# Designing a minibinder for a nuclear transport factor 2 family protein

The target is a nuclear transport factor 2 family protein from Paraglaciecola, or possibly one domain of it: MNSTHTIEQVMVVLESYFDGLYHADSNILAPLFHSDARYVNTVAGDYMNYSMSEYLSTVKERKSPASLAQSRCDNVISIEIDGESMCFAKLSMMMLGREYLDYLTLIFSDGRWQIVSKVFSYKAIKGGL

The starting design is an 88-residue minibinder: MAERVRAIVSIFVPVGRRFYNVNRQVVPVDLVSPDLGPVRVPQPRVEFDVEGAFVIIRTPRGIRVYEVVEVDFEDDDTATLRVRRERR

The site combines the target's N-terminal helix, from Ser3 to Asp19, with the strand residues from Asp74 to Asp82. Binder strand 2 pairs with this stretch through backbone hydrogen bonds, while strands 4 and 5 lie against the helix. Every structure and outcome here is computed, with a model's score for the interface standing in for a measurement of binding.

Each mutant is made from the best design so far and compared with it. All substitutions are in the binder.

## Along the target's helix

Binder Arg24 hydrogen-bonds to the backbone of target Asp74, and Val65 rests on target Thr4, Ile7 and Glu8. What does R24K/V65I do? The mutant is inferior by the score. Lys24 keeps the hydrogen bond, but Ile65 loses Ile7 despite being larger. Space against the helix may be tight, although either substitution could be responsible.

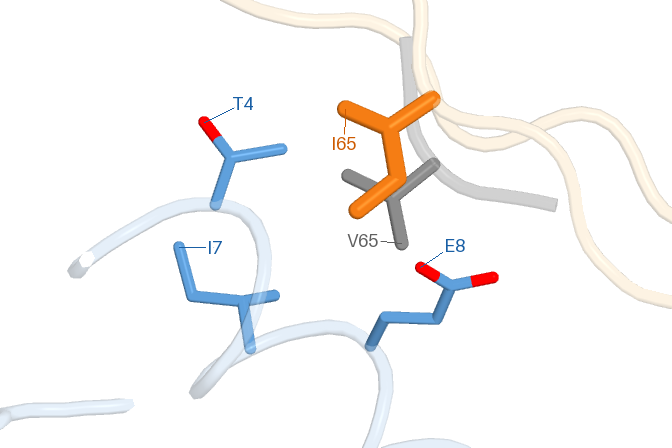
V65I beside target Thr4, Ile7 and Glu8, with the old side chain in gray, the new one in orange and the target's residues in blue. Each close-up shows one of several predicted models, with close polar atoms joined by dashes; the text counts only contacts that most of the models share.

In a binder loop, Arg85 forms a salt bridge with target Glu8, and Glu86 grazes target Thr4. How does R85H/E86S compare? It scores about the same and is not kept. His85 hardly reaches Glu8, but binder Arg64 takes up a salt bridge to it, and Ser86 hydrogen-bonds to Thr4. The gains may simply offset the loss.

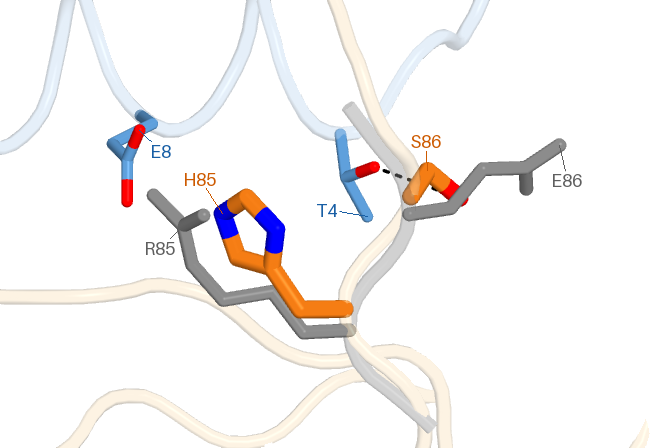
E86S and R85H with target Thr4 and Glu8.

Binder Phe54, on strand 4, leans on target Ile7. What happens when F54V replaces the ring with a small branched side chain? The score rates this mutant superior, and it becomes the best design so far. Val54 only brushes Thr4 and Ile7, but binder Arg17 gains a backbone hydrogen bond to target Ile81, and Phe19 gains contact with target Ser3. Removing bulk probably lets the neighboring parts settle more favorably.

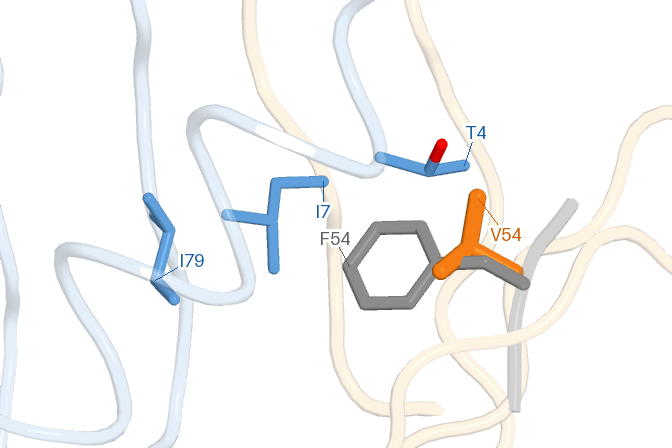
F54V with target Thr4, Ile7 and Ile79.

Binder Pro14 has no lasting contact with the target, while Val65 still sits on target Thr4, Ile7 and Glu8. Where does P14R/V65A land? It is superior by the score, and both substitutions are carried forward. Arg14 just skims target Ser3, and Ala65 lies against Glu8, hydrogen-bonding to it through its own backbone. Binder Phe12, already on target Val76, now also reaches Ile7, Met11 and Ile79. Alanine may allow a closer approach, but losing the proline could also reshape strand 1, so the credit cannot be assigned.

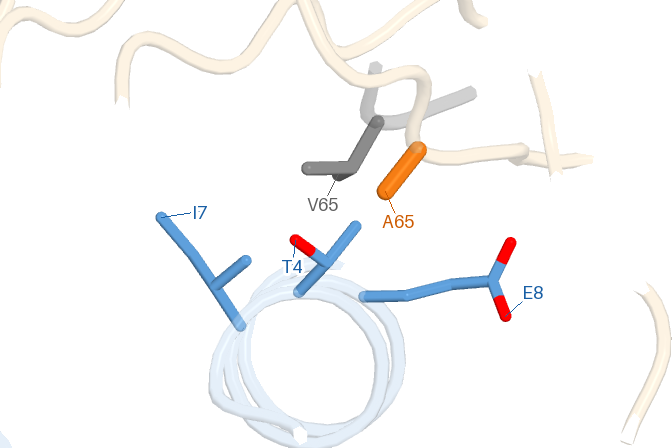
V65A with target Thr4, Ile7 and Glu8.

## The strand edge and its surroundings

Binder Arg17 touches target Glu80, makes the backbone bond to Ile81 and forms a salt bridge with Asp82. Arg85 still pairs with target Glu8. Does R17K/R85Q change the picture? The score is essentially level, so the mutant is set aside. Lys17 preserves the backbone bond and the salt bridge, while Gln85 lets go of the target. Having now been removed twice without evident cost, the bridge from position 85 looks dispensable.

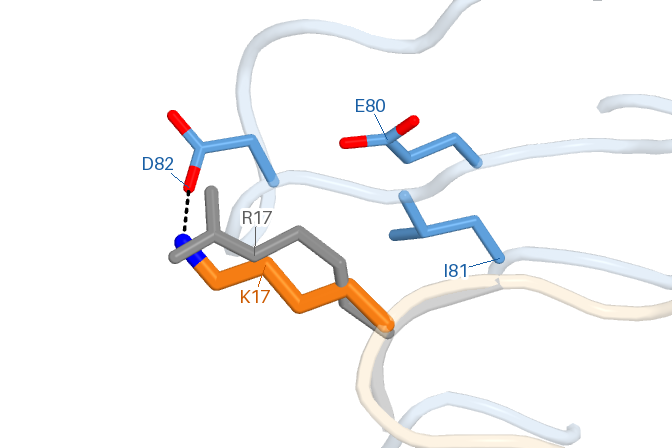
R17K with target Glu80, Ile81 and Asp82.

Binder Phe12 covers an apolar patch formed by target Ile7, Met11, Val76 and Ile79. Arg58 forms salt bridges with target Glu15 and Asp19, though it also lies near the positive Arg72. What comes of F12I/R58F? This mutant is far inferior by the score, and the model cannot place it on the target with confidence. Shrinking an apolar contact while removing a charge partner may be too much at once, but there are no reliable contacts to show which matters more.

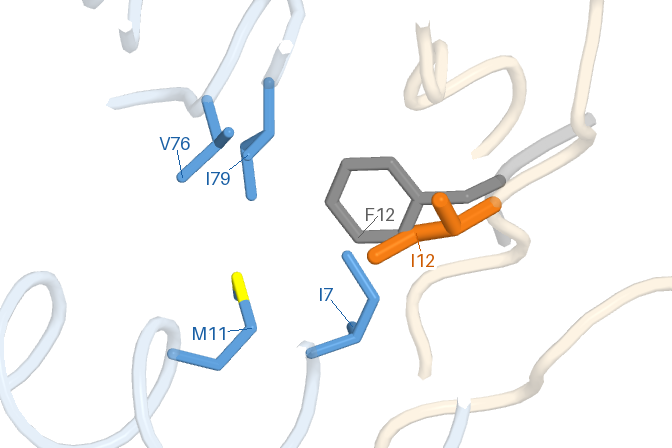
F12I with target Ile7, Met11, Val76 and Ile79.

Binder Arg24 now forms salt bridges with target Glu15 and Asp74, bonds to the Asp74 backbone and rests on Asn75. What if it changes along with Phe12, the ring on the apolar patch, in F12M/R24L? By the score, the result is inferior. Met12 retains only Ile79 of the patch, and Leu24 merely grazes Asn75. Leucine offers neither charge nor a side-chain hydrogen bond, which probably suits this acidic spot poorly.

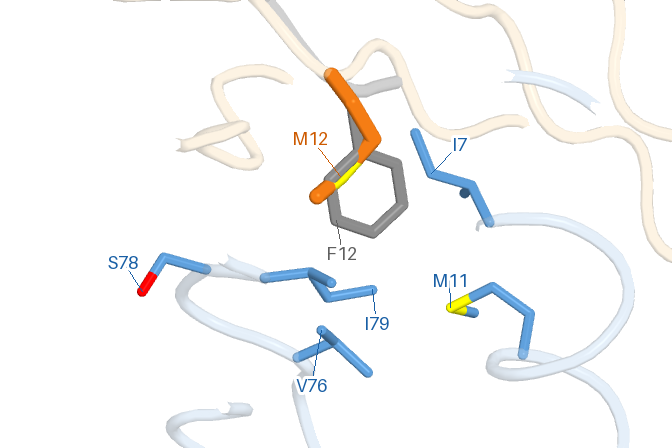
F12M with target Ile7, Met11, Val76, Ser78 and Ile79.

Binder Asn21 touches target Val76 and pairs its backbone with Ile77, while Ile63 lies across target Met11, Val12 and Glu15. How does N21Y/I63N fare? The score ranks it far inferior. Asn63 hydrogen-bonds to Glu15 but gives up the apolar contacts. Tyr21 spreads over Val76, Ser78 and Ile79, and its backbone now pairs with Ile79, while binder Arg17 moves from target Ile81 to Gly83. The strand pairing has slipped by two residues, and either the bulky tyrosine or the lost grip on the helix might be the cause.

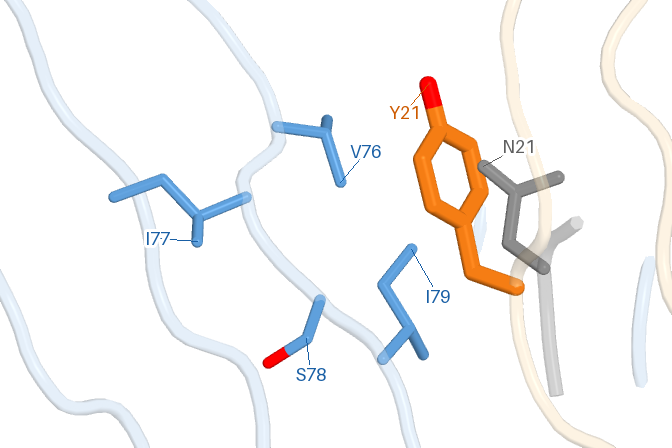
N21Y with target Val76, Ile77, Ser78 and Ile79, the old binder being laid onto the new pose.

Binder Arg18 rests on target Ser78 and forms a salt bridge with Glu80, while Arg24 engages target Glu15, Asp74 and Asn75. What is the effect of R18Q/R24K? The mutant roughly ties with the best design so far, which stays in place. Gln18 hydrogen-bonds to Glu80, and Lys24 holds Asp74 by both a salt bridge and a bond to its backbone. These polar replacements appear adequate, which suggests that Ile65 was the larger problem in R24K/V65I.

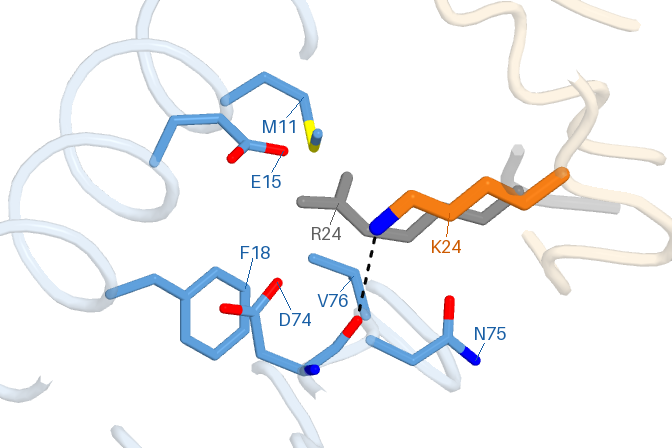
R24K with target Met11, Glu15, Phe18, Asp74, Asn75 and Val76.

## Where apolar and acidic surfaces meet

Binder Ile63 touches two apolar target residues, Met11 and Val12, and an acidic one, Glu15. Which way does I63R move the score? The mutant is inferior by a wide margin. Arg63 does form a salt bridge with Glu15 and stays on Val12, but it loses Met11, and binder Arg24 loses its own bridge to Glu15. The new charge seems to compete for an acid that already has partners, at the cost of apolar packing.

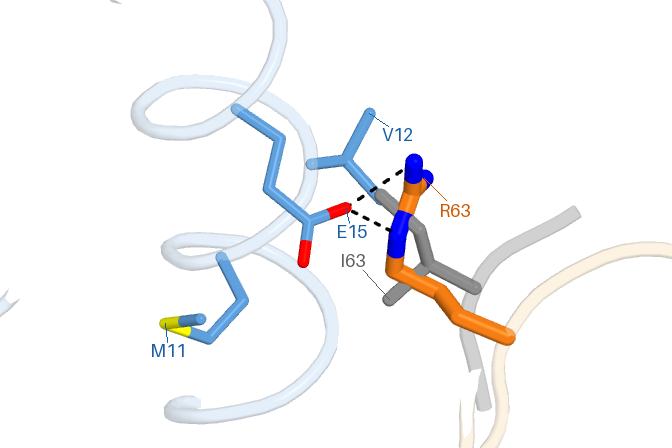
I63R with target Met11, Val12 and Glu15.

Binder Phe12 spans the apolar patch, whereas Arg64 has only a passing contact with target Glu8. What about F12M/R64D? The score is about unchanged, and neither substitution is kept. Met12 again holds only target Ile79, and Asp64 puts a negative charge near Glu8, so the contacts would suggest a loss and do not explain the tie. Methionine can apparently serve at position 12, which points toward Leu24 as the weakness in F12M/R24L.

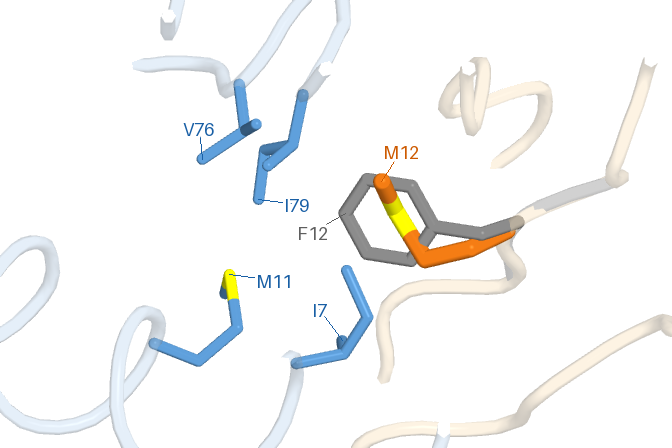
F12M with target Ile7, Met11, Val76 and Ile79.

Binder Phe19 nestles against target Ser3, Ile7 and Ile81 while its backbone pairs with Ile79. Arg24, farther along the strand, holds target Glu15 and Asp74. What follows from F19S/R24L? The mutant proves far inferior by the score, and the binder shifts on the target. Ser19 pairs with Ile81 instead of Ile79, and Leu24 makes no lasting contact. The ring and the charge may together keep the strand in register, and this mutant removes both.

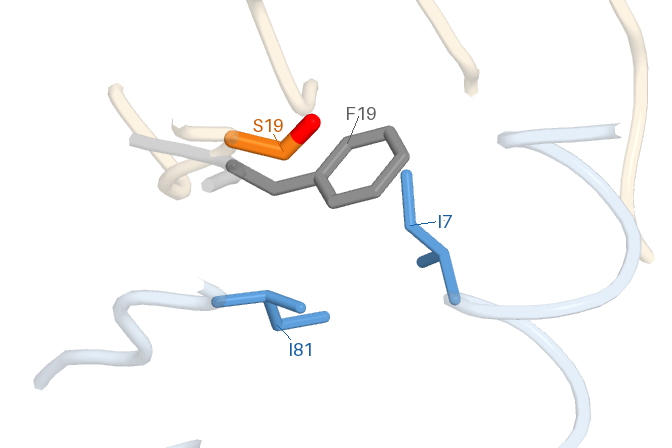
F19S with target Ile7 and Ile81, the old binder being laid onto the new pose.

Binder Phe12 sits on the apolar patch, and Ile63 on target Met11, Val12 and Glu15. How does F12W/I63M do, with both positions staying hydrophobic? It scores as inferior. Trp12 touches the same target residues as phenylalanine, but Met63 loses Val12, and binder Arg24 loses its salt bridges to Glu15 and Asp74. A larger ring may disturb its neighbors, or methionine may fit the helix less well than branched isoleucine.

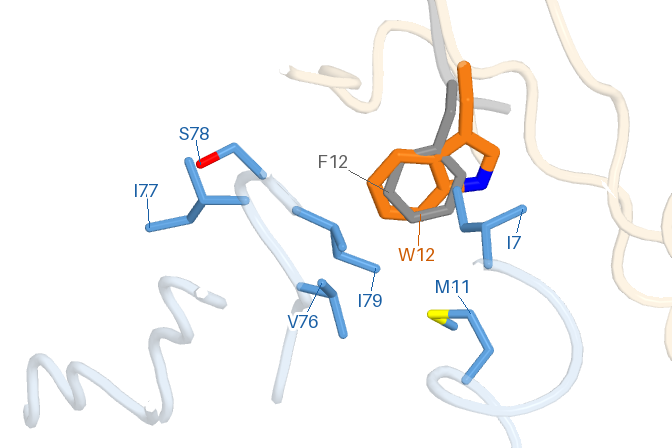
F12W with target Ile7, Met11, Val76, Ile77, Ser78 and Ile79.

Binder Phe19 lies against target Ile7 and Ile81, and Arg24 against target Glu15 and Asp74. What does F19E/R24F bring? The score marks it as far inferior, and no trustworthy arrangement of the complex emerges. The likely reason is a double mismatch, with a charge facing apolar residues and an uncharged ring facing acids.

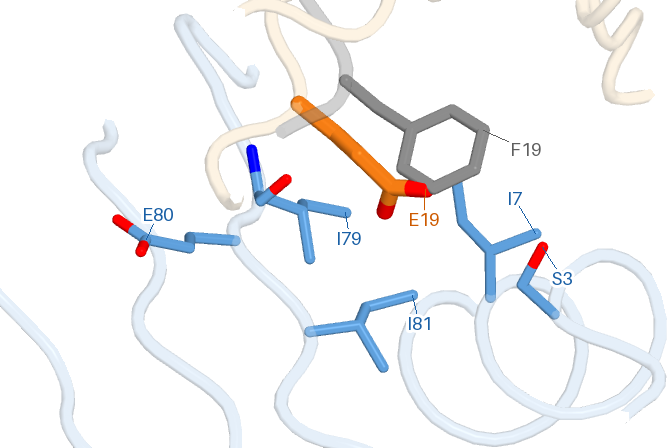
F19E with target Ser3, Ile7, Ile79, Glu80 and Ile81, the mutant being laid onto the earlier design's pose.

## Strands 4 and 5 against the helix

Binder Arg58 has salt bridges to target Glu15 and Asp19, but a like-charged neighbor in target Arg72. How does R58Y alone shift that balance? The mutant is inferior by the score. Tyr58 rests on Glu15 and hydrogen-bonds to it, but both salt bridges are gone, and binder Phe12 loses target Ile7, Met11 and Ile79. Pairing with the acids appears to outweigh any repulsion from Arg72, consistent with the outcome of F12I/R58F.

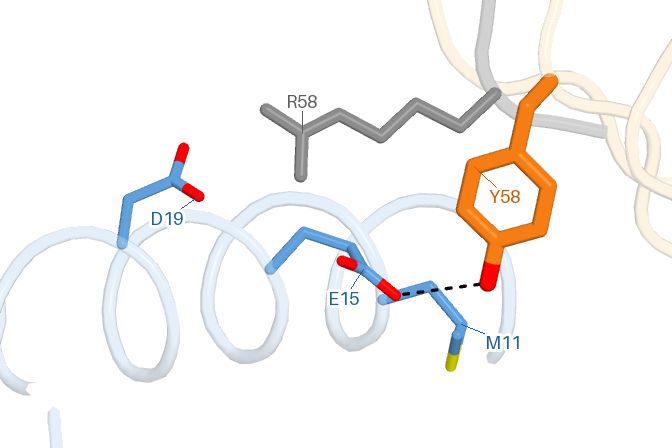
R58Y with target Met11, Glu15 and Asp19.

Binder Ala65 sits against target Glu8, and Phe12 covers the apolar patch. What does the model make of F12A/A65Q? It scores the mutant as far inferior and finds no convincing way to dock it. Alanine would leave much of the patch uncovered, and glutamine may crowd the helix. Either could account for the result.

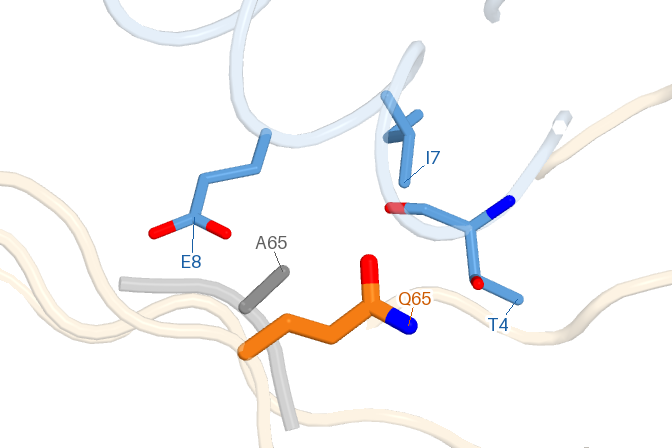
A65Q with target Thr4, Ile7 and Glu8.

Binder Ile56 touches target Met11, and Glu67 touches target Thr4. What happens when I56V/E67D shortens each by one carbon? This mutant is superior by the score, and both substitutions are kept. Val56 still reaches Met11, while Asp67 adds a hydrogen bond to Thr4. Binder Asn21 also bonds to target Asn75 and the Val76 backbone, but those bonds appear in inferior mutants too. A closer fit and the bond to Thr4 are plausible reasons, though neither substitution is tested alone.

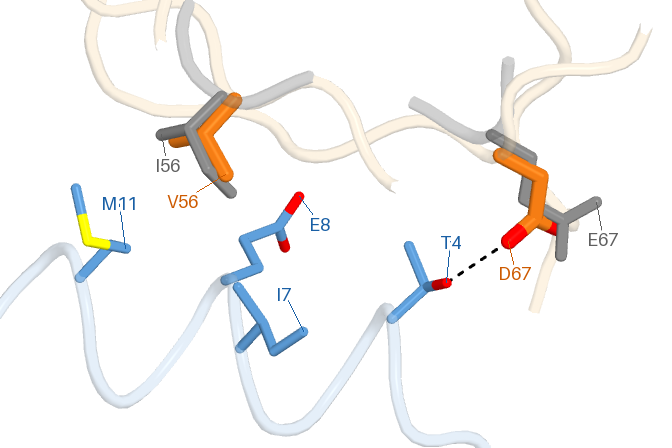
I56V and E67D with target Thr4, Ile7, Glu8 and Met11.

## The complex as a whole

The best design overall carries P14R/F54V/I56V/V65A/E67D. By the score it is far superior to the starting design, and its interface is predicted with confidence. Its sequence is: MAERVRAIVSIFVRVGRRFYNVNRQVVPVDLVSPDLGPVRVPQPRVEFDVEGAVVVIRTPRGIRAYDVVEVDFEDDDTATLRVRRERR

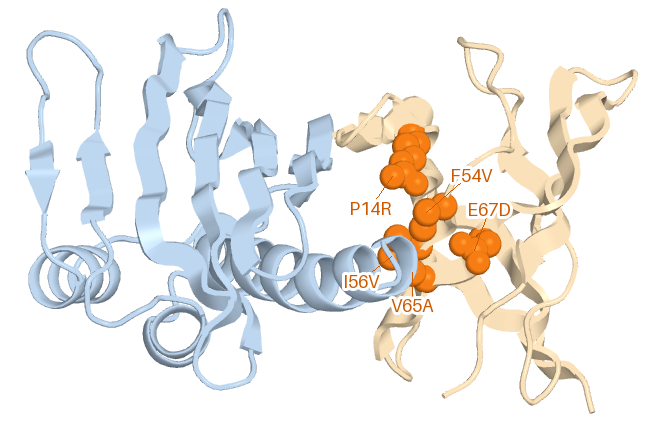
The final complex, with the target in pale blue, the binder in pale orange and the side chains that differ from the start as orange spheres.

## What this target wants from a binder

The predictions favor a strand paired in register with the target's edge, with binder positions 17, 19 and 21 bonded through the backbone to target Ile81, Ile79 and Ile77. Phe19 supplies apolar cover beside this pairing, and Phe12 covers the patch around target Met11, Val76 and Ile79, where methionine also seems tolerable. Position 63 does best with isoleucine against target Met11 and Val12.

Elsewhere along the helix, the model prefers compact side chains: valine at binder positions 54 and 56, alanine at 65 and aspartate at 67. Only Val54 is shown to help on its own.

Positive charge is favored at binder positions 24 and 58, facing target Glu15, Asp19 and Asp74, with arginine at 58 and arginine or lysine at 24. Positions 17, 18 and 85 appear to accept other polar side chains.

The predictions argue against a polar or charged residue at 63, even one that gains a bond, and against an aromatic ring in place of Arg58. On the evidence of paired substitutions, they also discourage bulk at 21 or 65, a polar residue at 19, a much smaller residue at 12 and a hydrophobic one at 24.